Interviewer: What surface does this minibinder cover on its target, the RNA polymerase subunit Rpo4 from Thermococci?

Designer: A mostly helical face, with hydrophobic patches among charged side chains and adjoining loops. The binder's second and third helices lie across it. All structures and binding effects here are computed, not measured.

Interviewer: The target sequence is: MIGRKKLEEHYITIAEAKELLERRHAEGLAENPEEPMFYEARVSLEHAERFAKLKPEQARELKEKLMGLFDWINERIAAKLVDILPEDYLDIRVIFAKEEYMPTPEEAEEIIKVS

The starting binder is: QEFEEFIEEAEDELEEAVERRLERDDDDDDEKDRALRRLAEYFRHAFQIWRNLQYFEDLDEIAVSFYFQSEDLIEEIAELLSQ

A model of the two together, with the target as the first chain:
């Protein structure tokens, strides 16, 4: 066991999940054109299509930018911020409600500006 | 941890909390309702995606953002949505 859970815990955004599901669909078409994707996988892709707000490249870029903005924004929090795209301080308070650190209004404004 | 067991329980709780949140016509604080509705929509879609991504065996190279930290998070979200 090569520390897989610790080194490979990458929190992805819903846009990135969409990218993965689209790749699986394309691979499925190449292997089994009649049934390229299981029902459950197609349902997940439909949810990702409905909710993903950014292209996967944009989501990755924004996630990295948010992680660089403040030390207390880790990958998990950054992915959640990208998925939700907070518009005001109340959005931020809800997103951070169960985190150890609650951004100040000024810090929240910086997060909103970047997104 | 049984994938099907956790998903069914979380989905039932989330669906109830989401439906109640989205059906509220609260005059008191539209901005608060909007924030909680956005979280509820995120939570519903993220759980559906996470539920089905565990069906793919290639998850060993990534952990998805909707891998929630614990079952306790589900209870906390339901509590938030019930306010």
């Amino acid at each position: 066991m090569i520390g897989r859970k610790k080194l490979e815990e990458h929190y992805i955004t819903i846009a990135e999940a969409k990218e993965l599901l689209e790749r699986r669909h394309a691979e499925g078409l190449a292997e089994n054109p009649e049934e390229p994707m299981f029902y459950e996988a197609r349902v997940s892709l439909e949810h990702a299509e409905r909710f993903a707000k950014l292209k996967p490249e944009q989501a990755r870029e924004l996630k990295e930018k948010l992680m660089g903005l403040f030390d207390w924004i880790n990958e998990r929090i950054a992915a959640k911020l990208v998925d939700i795209l907070p518009e005001d301080y109340l959005d931020i308070r809800v997103i951070f409600a169960k985190e150890e650190y609650m951004p100040t209004p000024e810090e929240a404004e910086e997060i909103i500006k970047v997104s | 941890q049984e994938f099907e067991e956790f998903i069914e329980e979380a989905e039932d709780e989330l669906e109830e909390a989401v439906e109640r949140r989205l059906e509220r016509d609260d005059d008191d604080d539209d901005e608060k309702d909007r924030a909680l509705r956005r979280l509820a929509e995120y939570f519903r879609h993220a759980f559906q995606i996470w539920r089905n991504l565990q069906y793919f065996e290639d998850l060993d190279e990534i952990a998805v953002s909707f891998y929630f930290q614990s079952e306790d998070l589900i209870e906390e979200i339901a509590e938030l949505l019930s306010q």

Briefly: N52E+F56K+Q69H and binding?

Designer: Predicted to impair it greatly. Binder Asn52 originally touches target Glu40, and binder Phe56 touches target Ala41, while position 69 has no steady partner. The mutant has no reliable pose. Placing glutamate beside target Glu40 may cause repulsion.

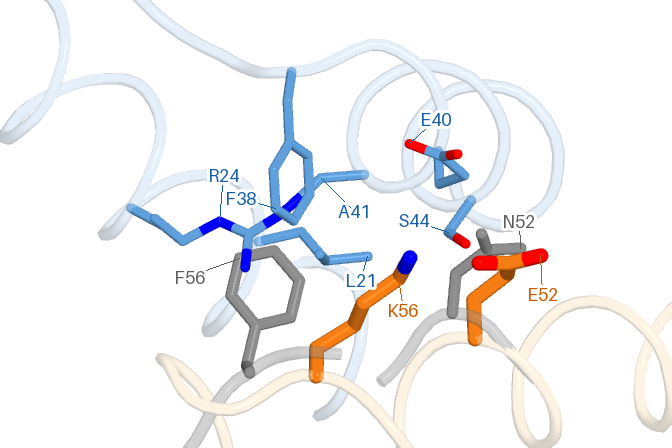
N52E and F56K near target Arg24, Glu40 and Ala41, with old side chains gray, new ones orange and target residues blue. Dashes in these pictures mark polar contacts in a single prediction; a bond that most other predictions lack is treated as absent in the text.

Interviewer: Suppose N52G alone were introduced. What would happen?

Designer: Binding would probably weaken. Glycine trades the contact with target Glu40 for a backbone hydrogen bond to target Ser44, and the binder shifts.

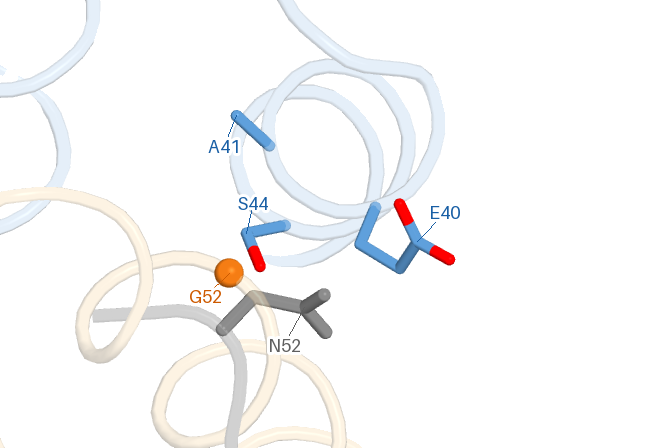
N52G beside target Glu40, Ala41 and Ser44.

Interviewer: Is Y42G+Q48H+E61R likely to gain or lose affinity?

Designer: Likely to lose a great deal, with no dependable pose. Binder Tyr42 normally lies against target Ile14, Phe51 and Ile84. Removing its ring plausibly empties that hydrophobic patch, though the other swaps may contribute.

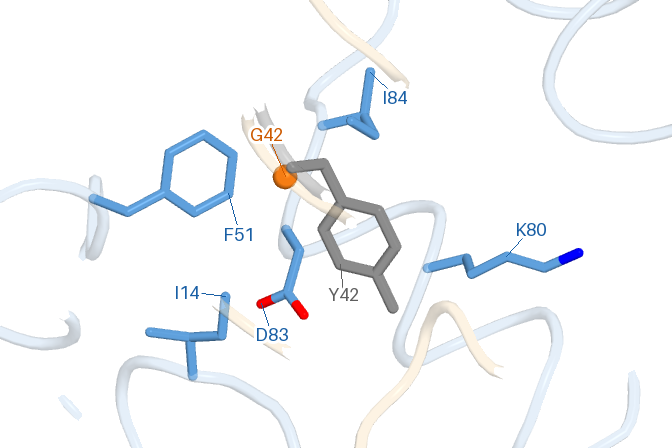
Y42G with target Ile14, Phe51, Lys80, Asp83 and Ile84.

Interviewer: What about N52G+F56E+Q69R?

Designer: Predicted binding improves, making this the working design. Glu56, in the binder's loop, keeps the contact with target Ala41 and adds a salt bridge to target Arg24. Binder Arg69, at a previously idle position, pairs with target Asp83 and hydrogen-bonds to the target's Ile12 backbone. Since N52G alone fares worse, these charge pairs probably supply the gain.

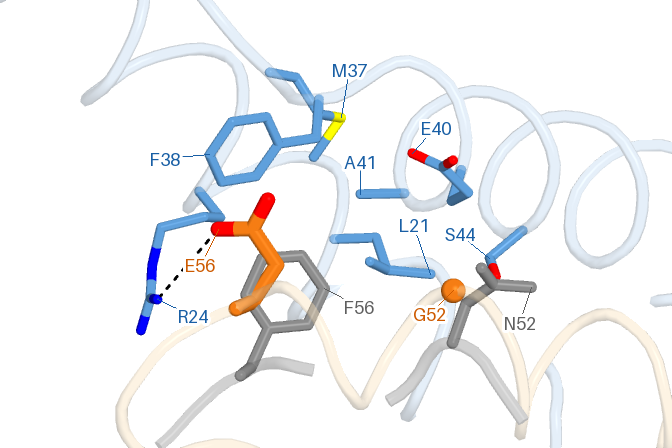
F56E and N52G near target Arg24, Ala41 and Ser44.

Interviewer: Suppose we add L53A?

Designer: Binding would likely improve, and the working design takes it up. Binder position 53 gives up touching target Leu21 and hydrogen-bonds through its backbone to target Ser44. The smaller side chain may let the second helix settle closer.

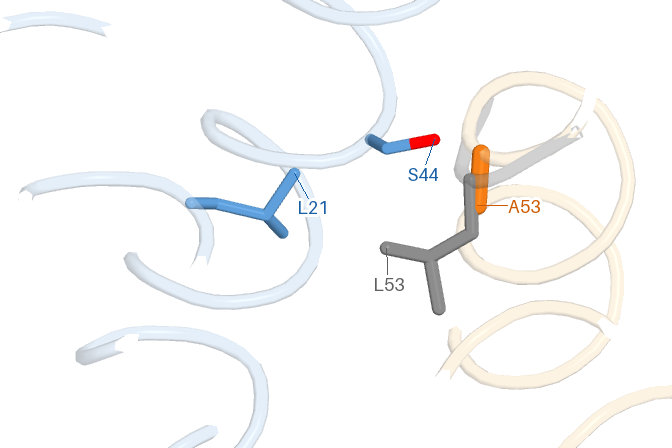
L53A with target Leu21 and Ser44.

Interviewer: Does A35R+E41D+R69E gain or lose affinity?

Designer: It likely loses heavily. Binder Arg35 reaches target Asp88 and Asp91, but binder Arg34 loses both. Binder Asp41 barely reaches target Phe51. Binder Glu69 pairs with target Arg76 and Lys80, abandoning Asp83 and the Ile12 backbone. The new salt bridges apparently don't repay the losses.

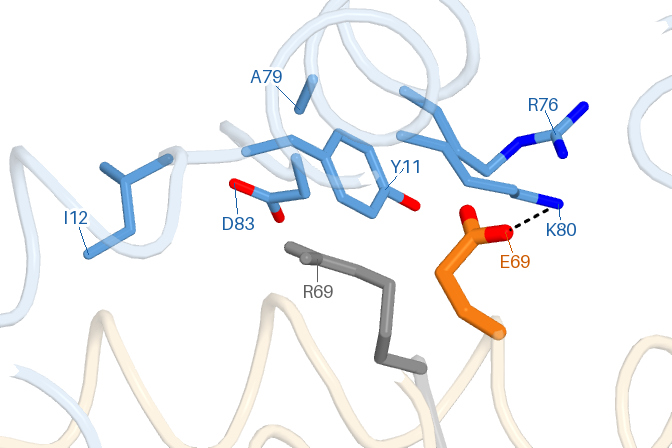
R69E among target Ile12, Arg76, Lys80 and Asp83.

Interviewer: Briefly: F66L+F68W+D72L?

Designer: Much weaker predicted binding. Binder Phe66 covers target Ile12, Ile14 and Ala17, whereas leucine finds no steady contact, perhaps for lack of reach. Binder Trp68 merely preserves contact with target Tyr11, and binder Leu72 loses a faint one with target Arg76.

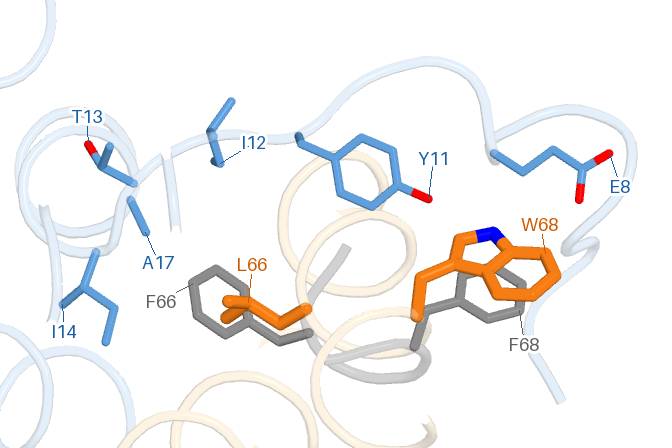
F68W and F66L near target Tyr11, Ile12, Ile14 and Ala17.

Interviewer: What would S65Y do?

Designer: It would probably weaken binding sharply. Binder Ser65 hydrogen-bonds to the target backbone at His10 and Ile12. Tyrosine rests against those residues and Leu7 but makes neither bond, suggesting that added bulk cannot replace them.

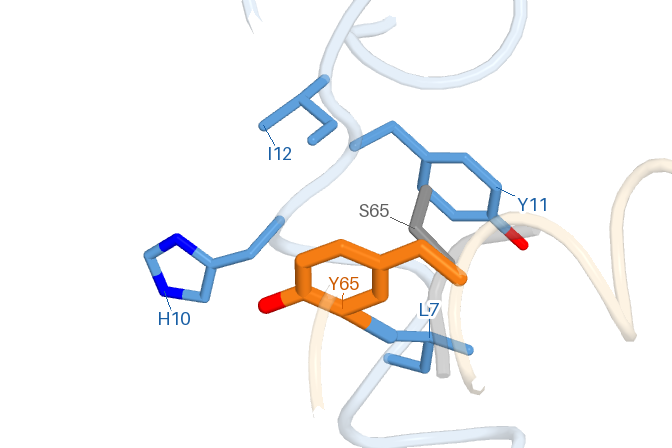
S65Y beside target Leu7, His10, Tyr11 and Ile12.

Interviewer: Is E75P likely to gain or lose?

Designer: Likely to lose substantially. Binder Glu75 only grazes target Lys98, so little direct contact is at stake. Proline probably distorts the third helix, and neighboring binder Glu76 loses its salt bridge to target Lys80.

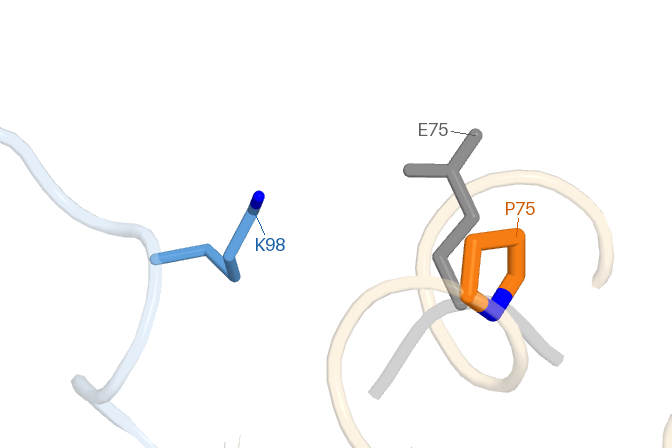
E75P near target Lys98.

Interviewer: And the effect of H45G?

Designer: A large predicted loss. Binder His45 lies against target His47 and Phe51, which glycine scarcely reaches, and binder Tyr42 also loses Phe51. Glycine may loosen the helix too.

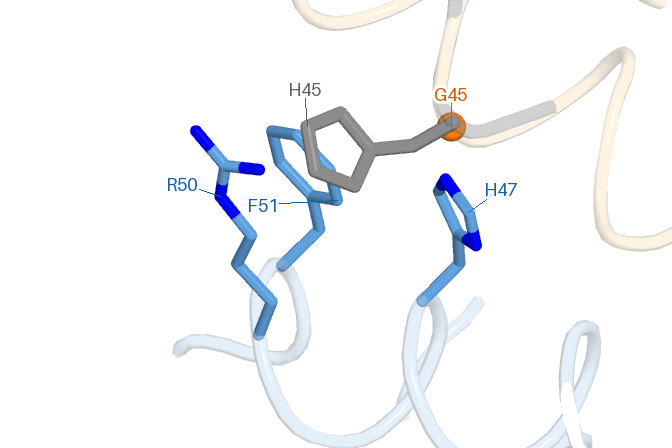
H45G with target His47, Arg50 and Phe51.

Interviewer: Suppose Q48S+E56G+I62Q were introduced?

Designer: Binding would probably fall steeply, and no reliable pose emerges. The swaps shorten binder Gln48 beside target His47, remove binder Glu56's salt bridge, and replace binder Ile62 with a polar residue against the target's hydrophobic Ala17, Leu20 and Leu21. Any could be responsible.

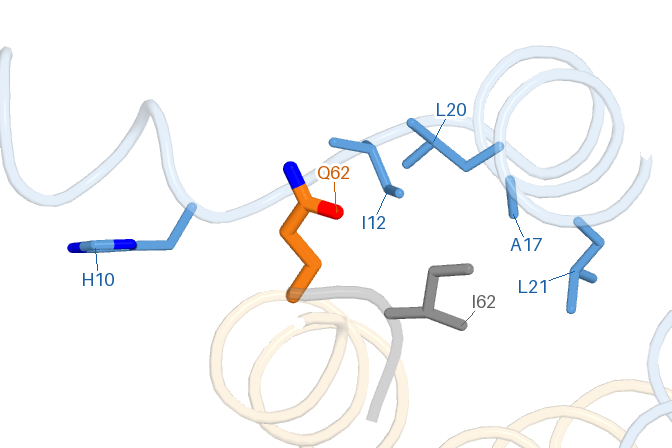
I62Q, laid onto the earlier design's pose, near target Ala17, Leu20 and Leu21.

Interviewer: How would you assess H45D+E56F+E76I?

Designer: Likely to lose much affinity. Binder Asp45 still touches target Phe51 and hydrogen-bonds to target His47. But binder Phe56 forfeits the target's Arg24 salt bridge and Phe38 backbone bond, while binder Ile76 cannot pair with target Lys80. Those lost polar links may explain it.

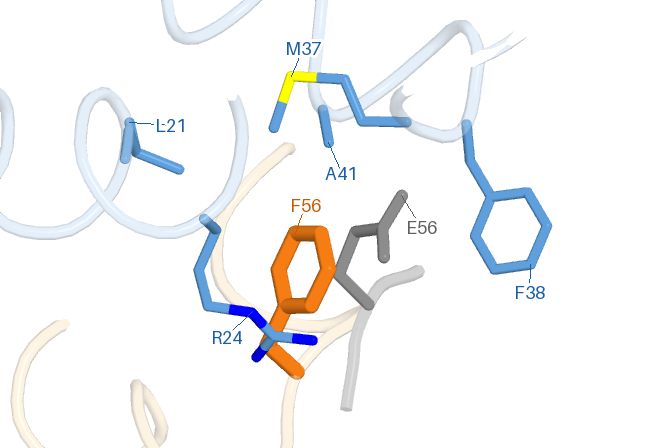
E56F with target Arg24, Met37, Phe38 and Ala41.

Interviewer: Briefly: R34Q+Y42W+E76I?

Designer: Predicted to impair binding badly. Binder Gln34 loses the salt bridges to target Asp88 and Asp91, and binder Ile76 the one to target Lys80. Binder Trp42 keeps the hydrogen bond to target Asp83 but leaves Ile14. The blame can't be apportioned.

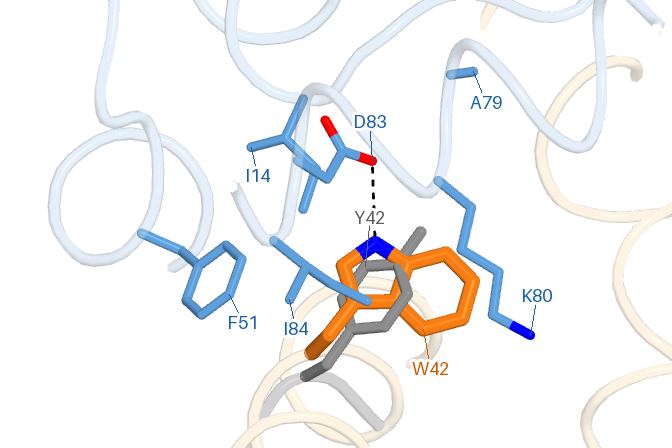
Y42W among target Ile14, Phe51, Asp83 and Ile84.

Interviewer: What would happen with A35L+F66M+E75D?

Designer: Binding would likely improve, so all three enter the working design. Binder Leu35 spans target Leu90, Asp91 and Val94, plausibly filling that spot better than alanine. Binder Met66 retains only target Ile14, and binder Asp75 has no steady partner. No swap is isolated, so the credit is uncertain.

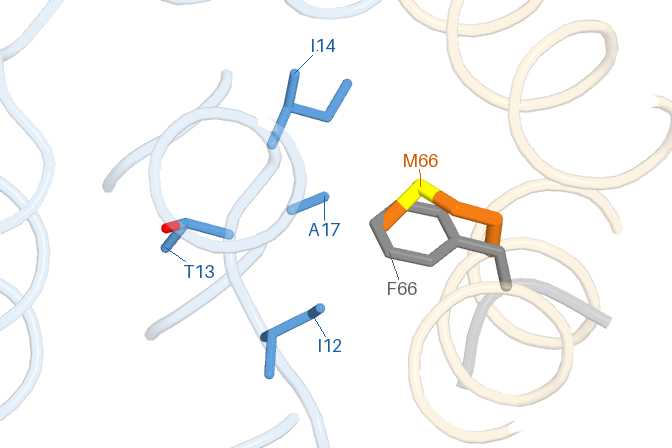
F66M near target Ile12, Ile14 and Ala17.

Interviewer: Would Q48Y+I49V+E76M gain or lose affinity?

Designer: Likely a severe loss, without a dependable pose. Binder Ile49 nestles among target Ile14, Ser44, His47 and Ala48. Valine may underfill that space, or tyrosine at binder position 48 may crowd His47. Methionine also removes the charge facing target Lys80.

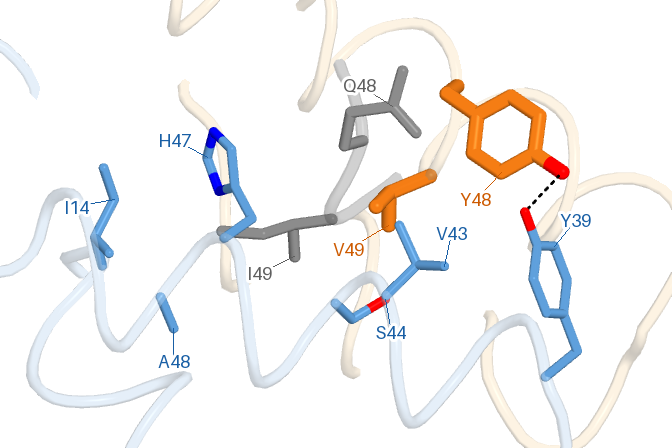
I49V and Q48Y near target Ile14, Ser44, His47 and Ala48.

Interviewer: Does E61D affect binding?

Designer: No clear predicted effect. Either acid touches target His10, so length seems unimportant there. The working design stays.

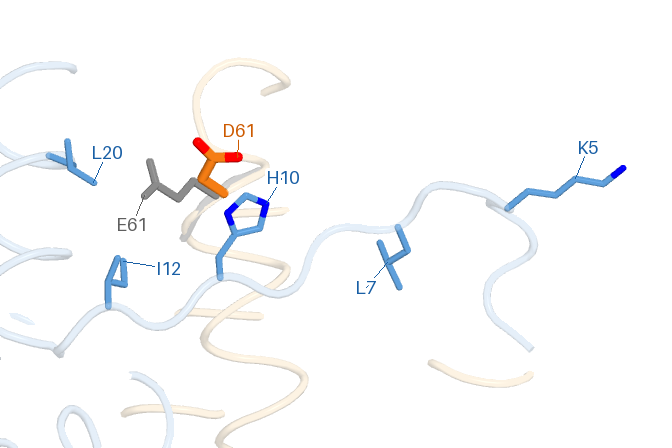
E61D beside target His10.

Interviewer: Suppose E41R+S65Q+E76M were introduced?

Designer: Probably little change, so they aren't kept. Binder Arg41 exchanges contact with target Phe51 for a bond to the target's Arg50 backbone. Binder Gln65, unlike tyrosine, hydrogen-bonds to the target backbone at His10 and Ile12. Binder Met76 trades its salt bridge for packing against target Ile84, Val94 and Ile95. Gains and losses may cancel.

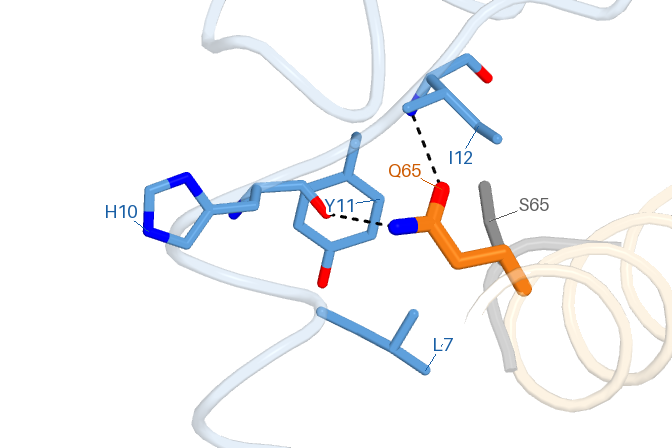
S65Q with target His10, Tyr11 and Ile12.

Interviewer: Which design comes out best?

Designer: The one carrying A35L+N52G+L53A+F56E+F66M+Q69R+E75D, with a confidently modelled interface and far better predicted binding than the start.

Its sequence is: QEFEEFIEEAEDELEEAVERRLERDDDDDDEKDRLLRRLAEYFRHAFQIWRGAQYEEDLDEIAVSMYFRSEDLIDEIAELLSQ

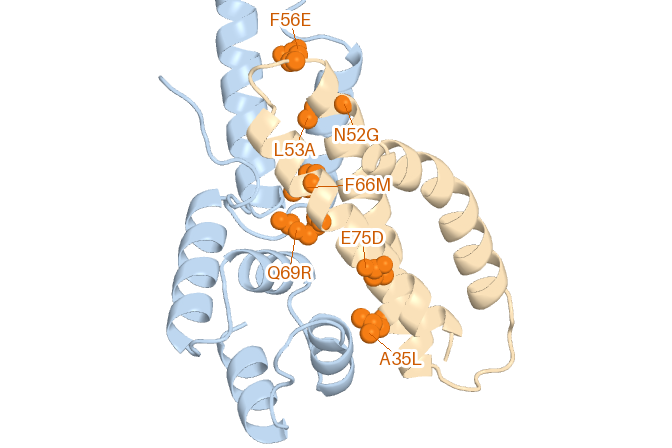
The final complex, target pale blue and binder pale orange, with side chains that differ from the start as orange spheres.

Interviewer: So what does this target want from a binder?

Designer: The predictions favor a hydrophobic center, with binder Tyr42, His45 and Ile49 covering target Ile14, His47 and Phe51. On either side, they favor binder Leu35 against target Leu90 and Val94, and binder Ile62 against target Leu20 and Leu21. Binder positions 52 and 53 do well small in this combination, with their backbone meeting target Ser44, and position 65 suits a hydrogen-bonding residue that reaches the target's Ile12 backbone.

Around that center, they favor matched charges: binder Glu56 for target Arg24, binder Arg69 for target Asp83, and binder Arg34 and Arg38 for the target's Glu87, Asp88 and Asp91. Several of these preferences rest on combined swaps and remain tentative. The predictions argue against stripping the central rings to glycine, putting tyrosine at binder position 65, or placing proline in the third helix.